User: The target is the protein component of bacterial ribonuclease P, the enzyme that trims precursor tRNAs. Where does this 77-residue minibinder sit on it?

Target sequence: MLPKANRLQKEKEFERIFNAGRWGGGAFISLKYAKNEDGGRAKIGFMVGSKVAKSAVKRNAVKRKMREVVRLLNKKGKILGGLDIIFIAKPEILGKTYHEIEEDIKFALHKAKILK

Starting binder: SEFERLARKYQRVFAEMAQFMSPDERARLARELRRLIEENRGDAEGLREANRKFLREMFAAAFGISDAEIDEFLAEQ

The predicted pose of the binder on its target:
């Protein structure tokens, strides 16, 4: 559990990304991204809402696939550094395979000029 | 002015997120955004605070992401 002061700072960072950052996306994912301004570690986050699935199990399965795709791309140095990125699943992602999710994420990152 | 710059920014953010909303959600939130801008006219800090809540409403309408899910996401970061 984060201290209240810590939570408020992170909420302001969240607001900054969405109020000042740029949108990107593909067929069944969206992303919002902004330059990292504080010199800290890049933050890559994932959100899967109820419009994708009512079941938390299904939402977590989608989130896990998205995380693994991005983790591997990031490990391979394929993601431009110095960015904070939030990935948001669209309803169309439900039922997609890992490979389909990978291709859409790569497409979205390429179009946003984030993929090296 | 700072207020006017913020109002334009928040209107742009809404326009971007509206593409993920139903027509009824879009109309409702468009009216709400106009209301919060007018209620805070000339008060940049008040507008900033009001938009903090509005952003969460947009997440619910656009993606079905609740306040609790946003709080959980923030706790994970």
């Amino acid at each position: 559990m984060l201290p209240k002061a810590n939570r408020l700072q992170k909420e302001k960072e969240f607001e900054r990304i969405f109020n000042a950052g740029r949108w990107g996306g593909g067929a069944f994912i969206s992303l919002k991204y902004a330059k990292n301004e504080d010199g800290g570690r890049a933050k890559i986050g994932f959100m899967v809402g109820s419009k994708v699935a009512k079941s938390a199990v299904k939402r977590n399965a989608v989130k896990r696939k998205m995380r693994e795709v991005v983790r591997l791309l990031n490990k391979k140095g394929k993601i431009l550094g110095g960015l904070d990125i939030i990935f948001i699943a669209k309803p169309e992602i439900l039922g997609k395979t890992y490979h389909e999710i990978e291709e859409d994420i790569k497409f979205a990152l390429h179009k946003a000029k984030i993929l090296k | 002015s700072e207020f006017e710059r913020l109002a334009r920014k928040y209107q742009r953010v809404f326009a971007e997120m509206a593409q993920f909303m139903s027509p009824d959600e879009r109309a409702r939130l468009a009216r709400e955004l106009r209301r919060l801008i007018e209620e805070n006219r000339g008060d940049a800090e008040g507008l900033r605070e009001a938009n903090r809540k509005f952003l969460r409403e947009m997440f619910a309408a656009a993606f079905g992401i609740s306040d609790a899910e946003i709080d959980e996401f923030l706790a994970e970061q």

Advisor: It covers a target helix bearing F14, F18 and N19, strands bearing W23, M47, I86 and I88, and a loop with S50 and K51. Charged target residues such as E11, E15, R59 and R67 also belong to the site. All structures and outcomes here are computed, not measured.

User: Each step edits the best design so far, initially the starting binder. Is F59Y+E76G harmful or helpful?

Advisor: Very harmful, the predictions suggest. In binder helix 3, F59 rests against the target's F14, F18 and M47; tyrosine keeps only the phenylalanines. In helix 4, glycine removes E76's salt bridge to target R67. A hydroxyl in a greasy patch or a helix-loosening glycine could be responsible. Neither edit is kept.

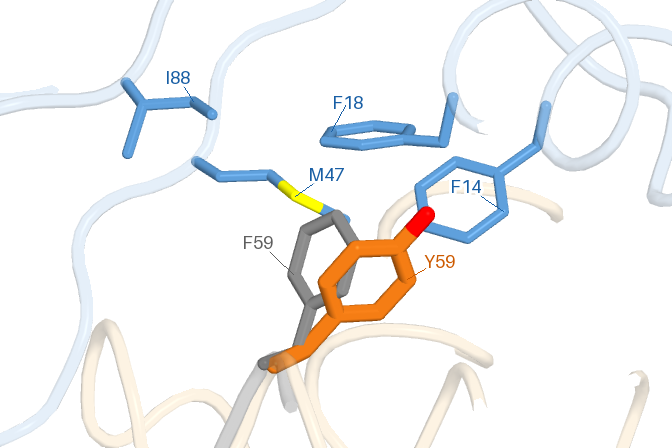
Binder edit F59Y beside target F14, F18, M47 and I88, with the old side chain gray, the new one orange and target residues blue. Throughout, dashed lines are the polar contacts of just the one model drawn; the text goes by what most predictions agree on, which may be fewer bonds.

User: Does F59Y+F73K weaken or strengthen binding to the target?

Advisor: It greatly weakens predicted binding. F73, in binder helix 4, nestles among target F14, G45, F46, M47 and I86, whereas lysine finds no lasting partner. The binder shifts, its Y59 retains only target M47, and its G64 loses hydrogen bonds to target S50. A charge probably suits that nonpolar patch poorly, though tyrosine may share the blame.

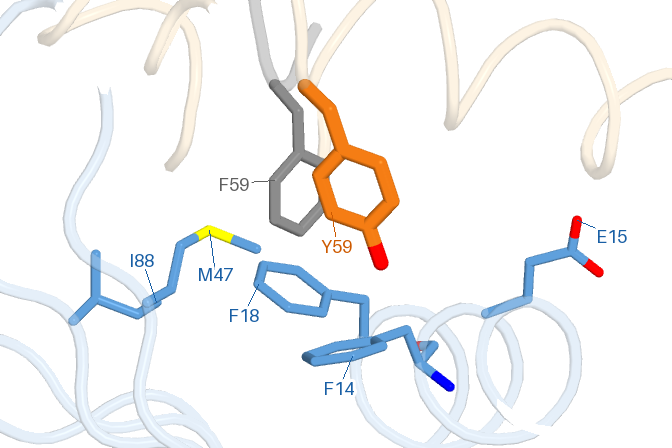
Binder edit F59Y with target F14, E15, F18, M47 and I88.

User: Is R52S+R56I an upgrade?

Advisor: No, a predicted downgrade. These arginines in binder helix 3 form salt bridges with target E15 and E11, respectively. Serine still hydrogen-bonds to E15, but isoleucine holds nothing on the target. Losing the pairing with E11 may be the cost, although this step cannot separate the edits.

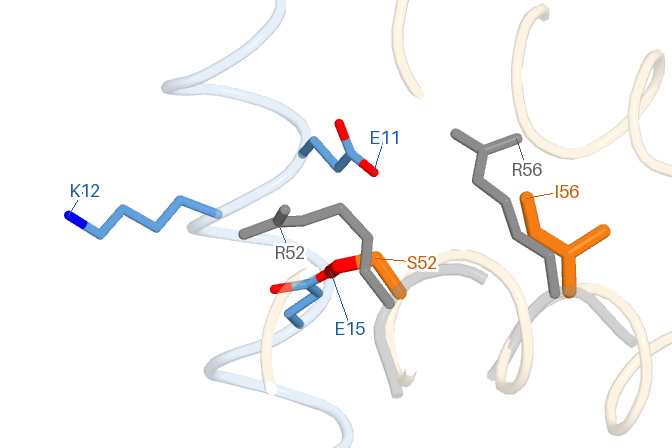
Binder edits R52S+R56I near target E11, K12 and E15.

User: Would V13I+F20D help or hurt the interaction with the target?

Advisor: It is expected to hurt. In binder helix 1, position 13 leans on target N19 either way. Binder F20 only grazes the target, while aspartate gains a backbone hydrogen bond to target K51. Binder L55 also slips off target E15. These small changes don't clearly explain the decline.

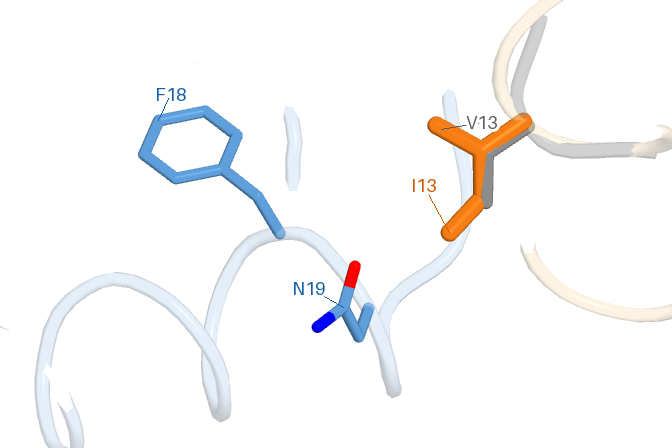
Binder edit V13I beside target F18 and N19.

User: Is N51G+G64E harmful or helpful?

Advisor: Strongly harmful, as modelled. Glutamate at binder loop position 64 keeps the backbone bonds to target S50 and adds contacts with target K51 and a salt bridge to K54. Binder N51 had only brushed target N19, so the contacts don't account for the result. Perhaps the binder's loop needs glycine's flexibility, or helix 3 suffers from gaining a glycine.

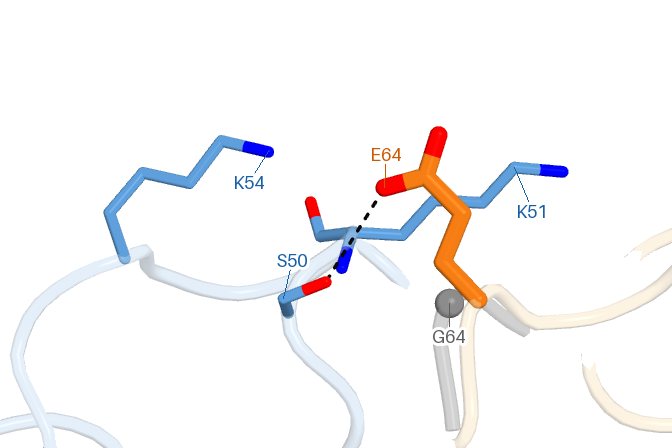
Binder edit G64E with target S50, K51 and K54.

User: Does Y10Q+F73V weaken or strengthen binding?

Advisor: It weakens it, by prediction. Valine at binder position 73 still reaches target F14 and M47, but not G45, F46 or I86, suggesting it is too small to fill the ring's space. Binder positions 10 and 13 also loosen their hold on target N19, so either edit could contribute.

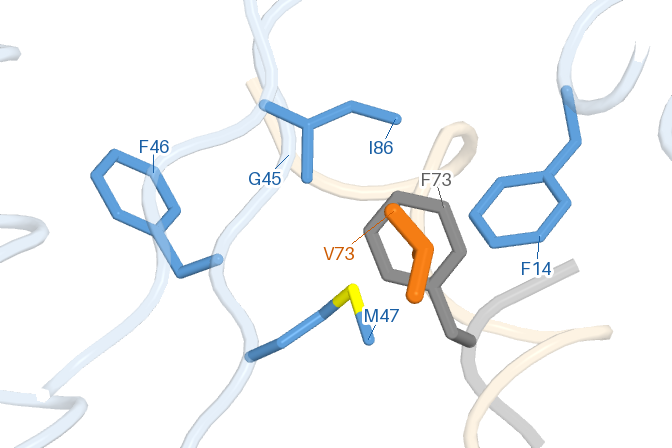
Binder edit F73V among target F14, G45, F46, M47 and I86.

User: Is K9T+F63Y an upgrade?

Advisor: No, more of a predicted sidegrade, so the starting binder stays. Threonine in binder helix 1 touches target N19 as lysine did, though binder V13 loses that contact. In helix 3, tyrosine keeps target I88, gives up W23 and gains a backbone hydrogen bond with K51. The gains and losses may cancel.

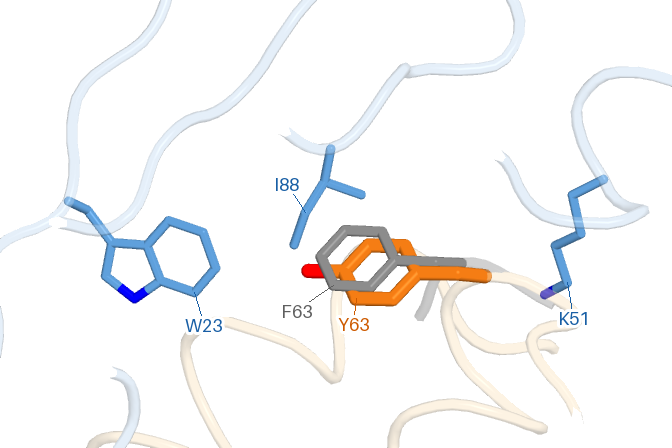
Binder edit F63Y with target W23, K51 and I88.

User: Would V13A+R52A help or hurt the interaction?

Advisor: Help, according to the predictions, and both edits are carried forward. Binder A13 still meets target N19, while A52 gives up the packing on target E11 and the salt bridge to E15. Elsewhere, binder I65 gains target G49, and binder D71 comes near the like-charged target E11. The contacts don't readily explain the gain; alanine's preference for helices may contribute.

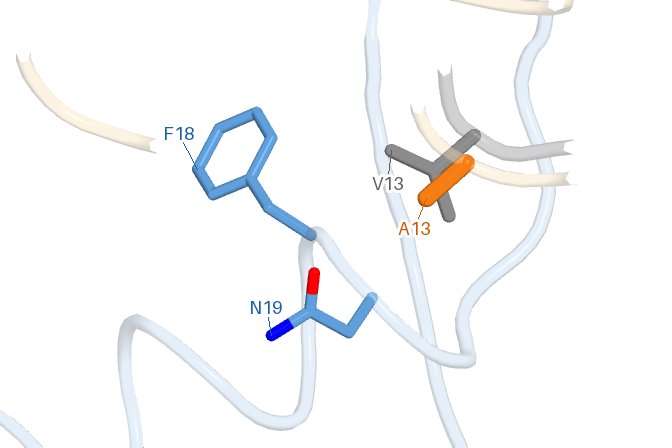
Binder edit V13A beside target F18 and N19.

User: Is K9Y+E69R harmful or helpful?

Advisor: Predicted to be very harmful. Tyrosine turns a glancing contact into packing and hydrogen bonds with target N19 and A20. But in binder helix 4, arginine removes E69's salt bridge to target R59. The binder shifts, its L55 leaving target F14 and its F63 leaving target W23. Charge repulsion or the bulky new ring could be displacing it.

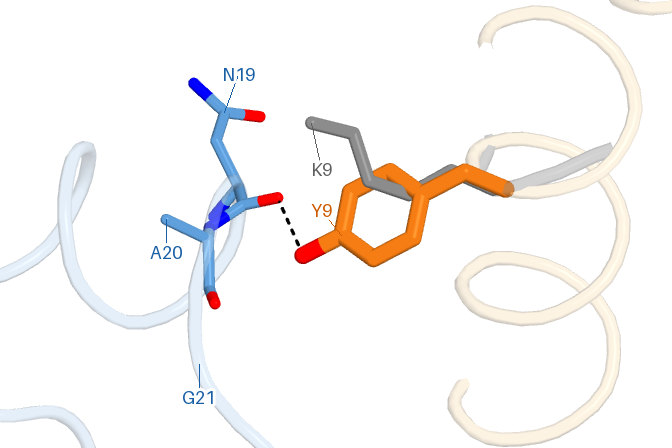
Binder edit K9Y near target N19, A20 and G21, with the old binder laid onto the new pose.

User: Does I65M+F73D weaken or strengthen binding?

Advisor: It sharply weakens computed binding. Methionine in the binder's loop keeps target M47 but loses G49. Aspartate trades all of F73's packing for a salt bridge to target K63, and binder M17 and F63 come away from target W23. As with lysine and valine, the likely problem is removing a large nonpolar side chain from position 73.

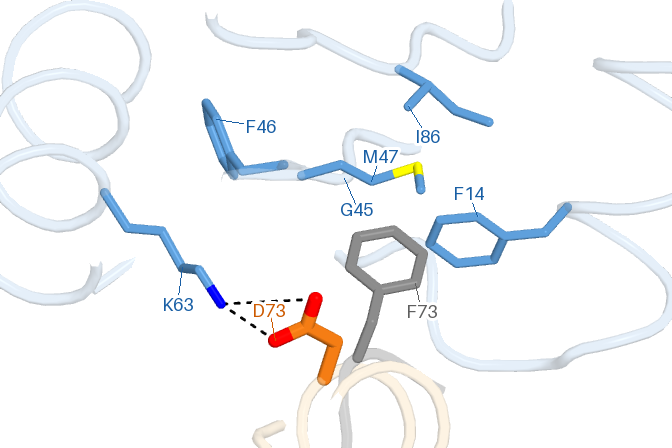
Binder edit F73D with target F14, G45, F46, M47, K63 and I86.

User: Is K9M+F59L an upgrade?

Advisor: Yes, a predicted upgrade, and both edits join V13A+R52A in the best design so far. Methionine settles against target N19, which lysine only skimmed. Leucine holds target F14 and F18 while losing M47, and binder D71 is no longer close to target E11. Tyrosine kept the same partners in the first step, so leucine's smaller, wholly nonpolar side chain may fit better, but the credit could belong to methionine.

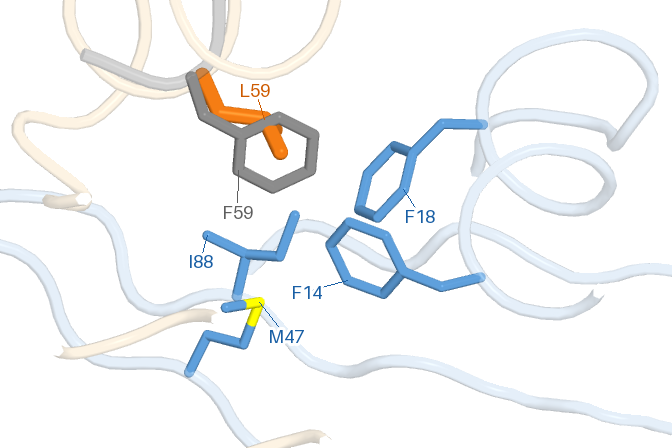
Binder edit F59L with target F14, F18, M47 and I88.

User: Would E16D+E49R help or hurt the interaction?

Advisor: Neither, really, as modelled. In binder helix 1, the shorter aspartate stays against target W23 but loses the salt bridge to target K32. Binder position 49, in helix 3, has no stable target contact with either charge. The pair is not kept.

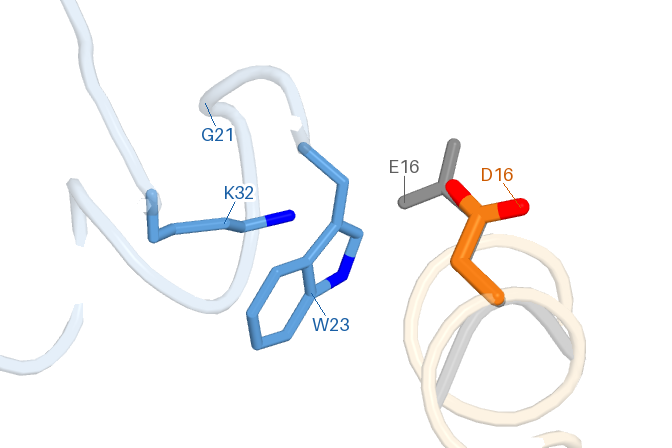
Binder edit E16D near target G21, W23 and K32.

User: Is E16D+A60H harmful or helpful?

Advisor: Neither, the predictions suggest. Aspartate again keeps target W23 and lets go of K32. In binder helix 3, A60 hardly reaches target K51, and histidine makes no lasting contact, so there seems little to lose there.

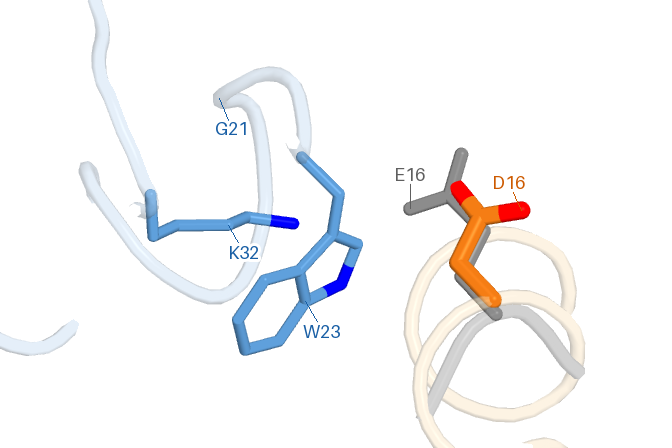
Binder edit E16D with target G21, W23 and K32.

User: Does E49R+K53Q weaken or strengthen binding?

Advisor: Neither; predicted binding is steady. Both positions lie in binder helix 3, and neither engages the target before or after, which probably explains why their charges can change.

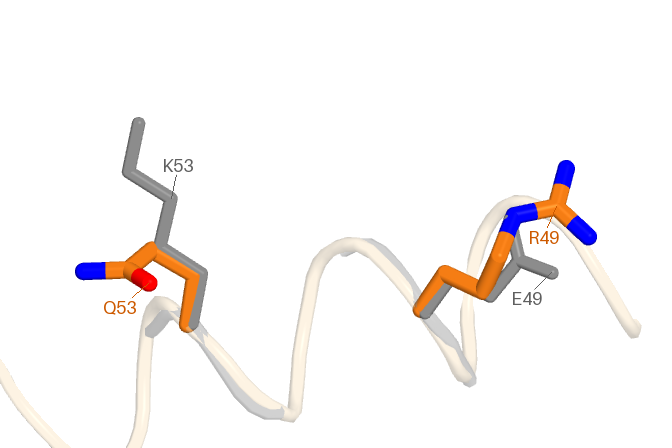
Binder edits E49R+K53Q, with no target residue close enough to draw.

User: Is A30S+E32K an upgrade?

Advisor: No, a sidegrade by prediction. These positions in binder helix 2 stay out of the interface, so the added hydroxyl and reversed charge have no target partner to affect.

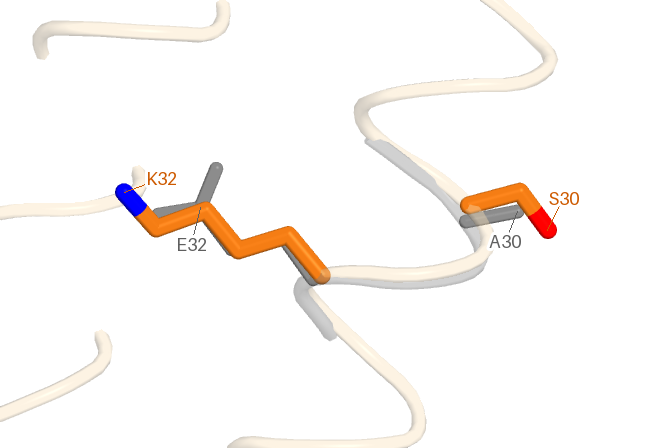
Binder edits A30S+E32K, with no target residue near enough to show.

User: Would E16D+E25A help or hurt the interaction?

Advisor: It is expected to do neither. Aspartate drops the salt bridge to target K32, and alanine in binder helix 2 drops the one to target K51, while binder L74 picks up target R7. Such charge pairs may add little when water competes for them.

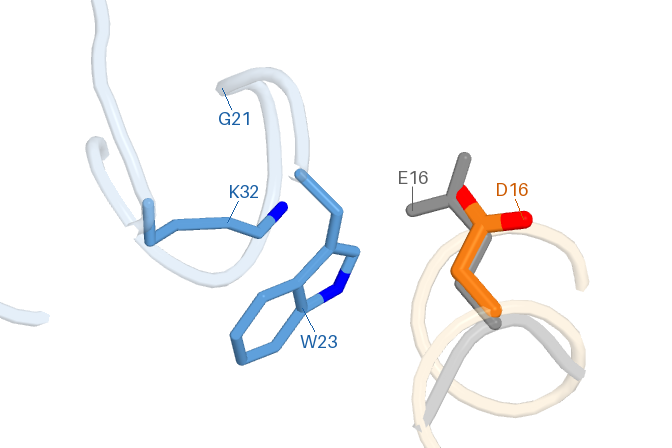
Binder edit E16D beside target G21, W23 and K32.

User: Is A30S+L36A harmful or helpful?

Advisor: Apparently neither, in the predictions. Both sit in binder helix 2 without a persistent target contact, old or new, so trimming the leucine removes no packing from the interface.

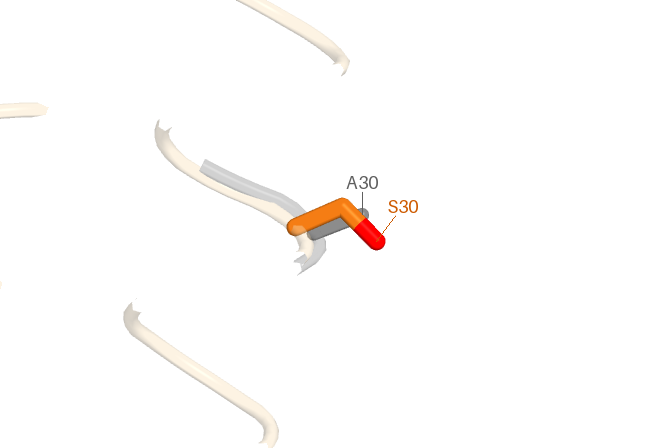
Binder edit A30S, with no target residue within drawing range.

User: Does E69T+A75E weaken or strengthen binding?

Advisor: Neither; computed binding holds level. In binder helix 4, threonine gives up the salt bridge to target R59 and just brushes V48. The new glutamate lies against target L2 and hydrogen-bonds to its backbone, where alanine had no partner, and binder E76 gains a salt bridge to target K63. These gains may offset the loss, or the R59 bridge may be dispensable.

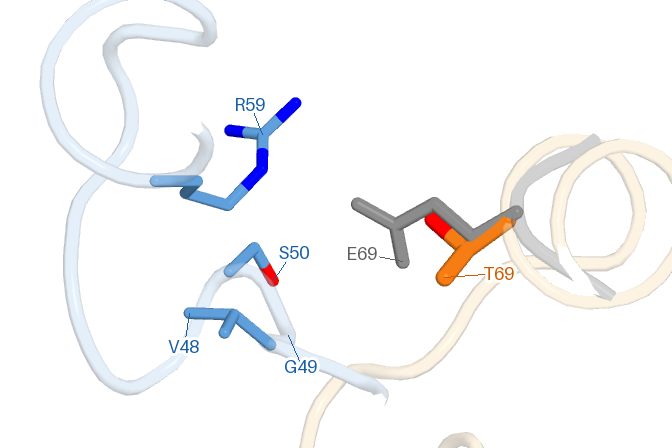
Binder edit E69T with target V48, G49, S50 and R59.

User: Is F63N+A75H an upgrade?

Advisor: No, a modelled downgrade. Asparagine keeps target I88 but loses W23, while histidine, replacing an unengaged alanine, only grazes target R7. Tyrosine at binder position 63 also lost W23 without an overall penalty, so the likelier cause is the missing aromatic bulk, though neither edit is tested alone.

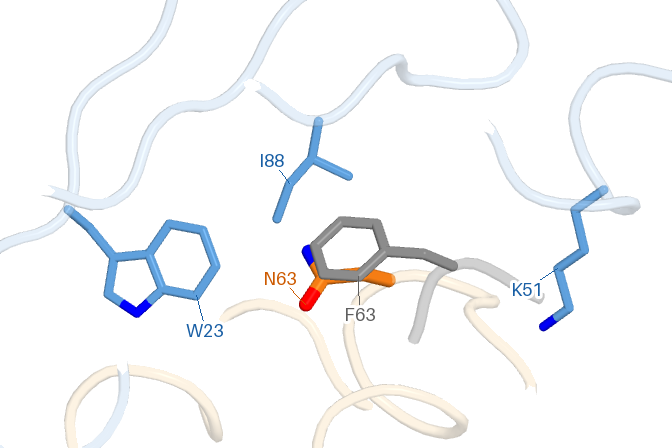
Binder edit F63N with target W23, K51 and I88.

User: Which design comes out best overall?

Advisor: The one carrying K9M+V13A+R52A+F59L. It is predicted to be far better than the start, and its interface is modelled with confidence.

Final binder: SEFERLARMYQRAFAEMAQFMSPDERARLARELRRLIEENRGDAEGLREANAKFLREMLAAAFGISDAEIDEFLAEQ

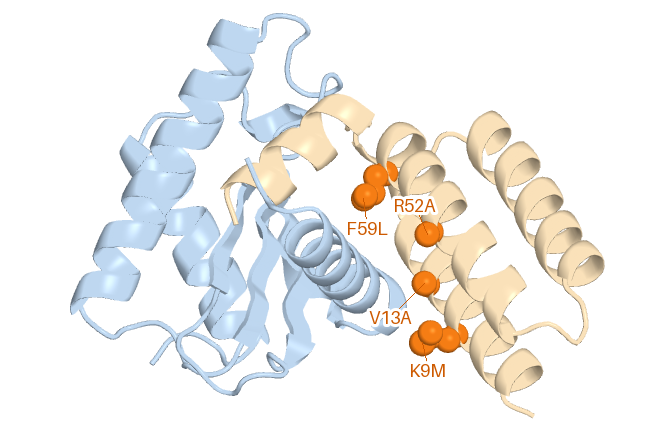
The whole final complex, with the target pale blue, the binder pale orange and side chains that differ from the start as orange spheres.

User: What does this target want from a binder?

Advisor: The predictions favor a nonpolar center, though the paired edits make each position's preference an inference. Binder F73 supplies a large ring against target F14, G45, F46, M47 and I86. Leucines at binder positions 55 and 59 cover target F14 and F18, and an aromatic residue at binder position 63 sits on target I88.

Around that center, they favor binder M9, Y10 and a small A13 against target N19, alanine at binder position 52, and glycine at 64, whose backbone bonds to target S50. The salt bridges to target E15, K32 and K51 look expendable, while binder R56's bridge to target E11 may be worth keeping. The tested positions away from the interface make little difference.

On the binder, the predictions argue against small or charged residues at 73, tyrosine at 59, asparagine at 63, a positive charge at 69 facing target R59, and new glycines within helices. Added polar contacts are not expected to make up for disturbed nonpolar packing.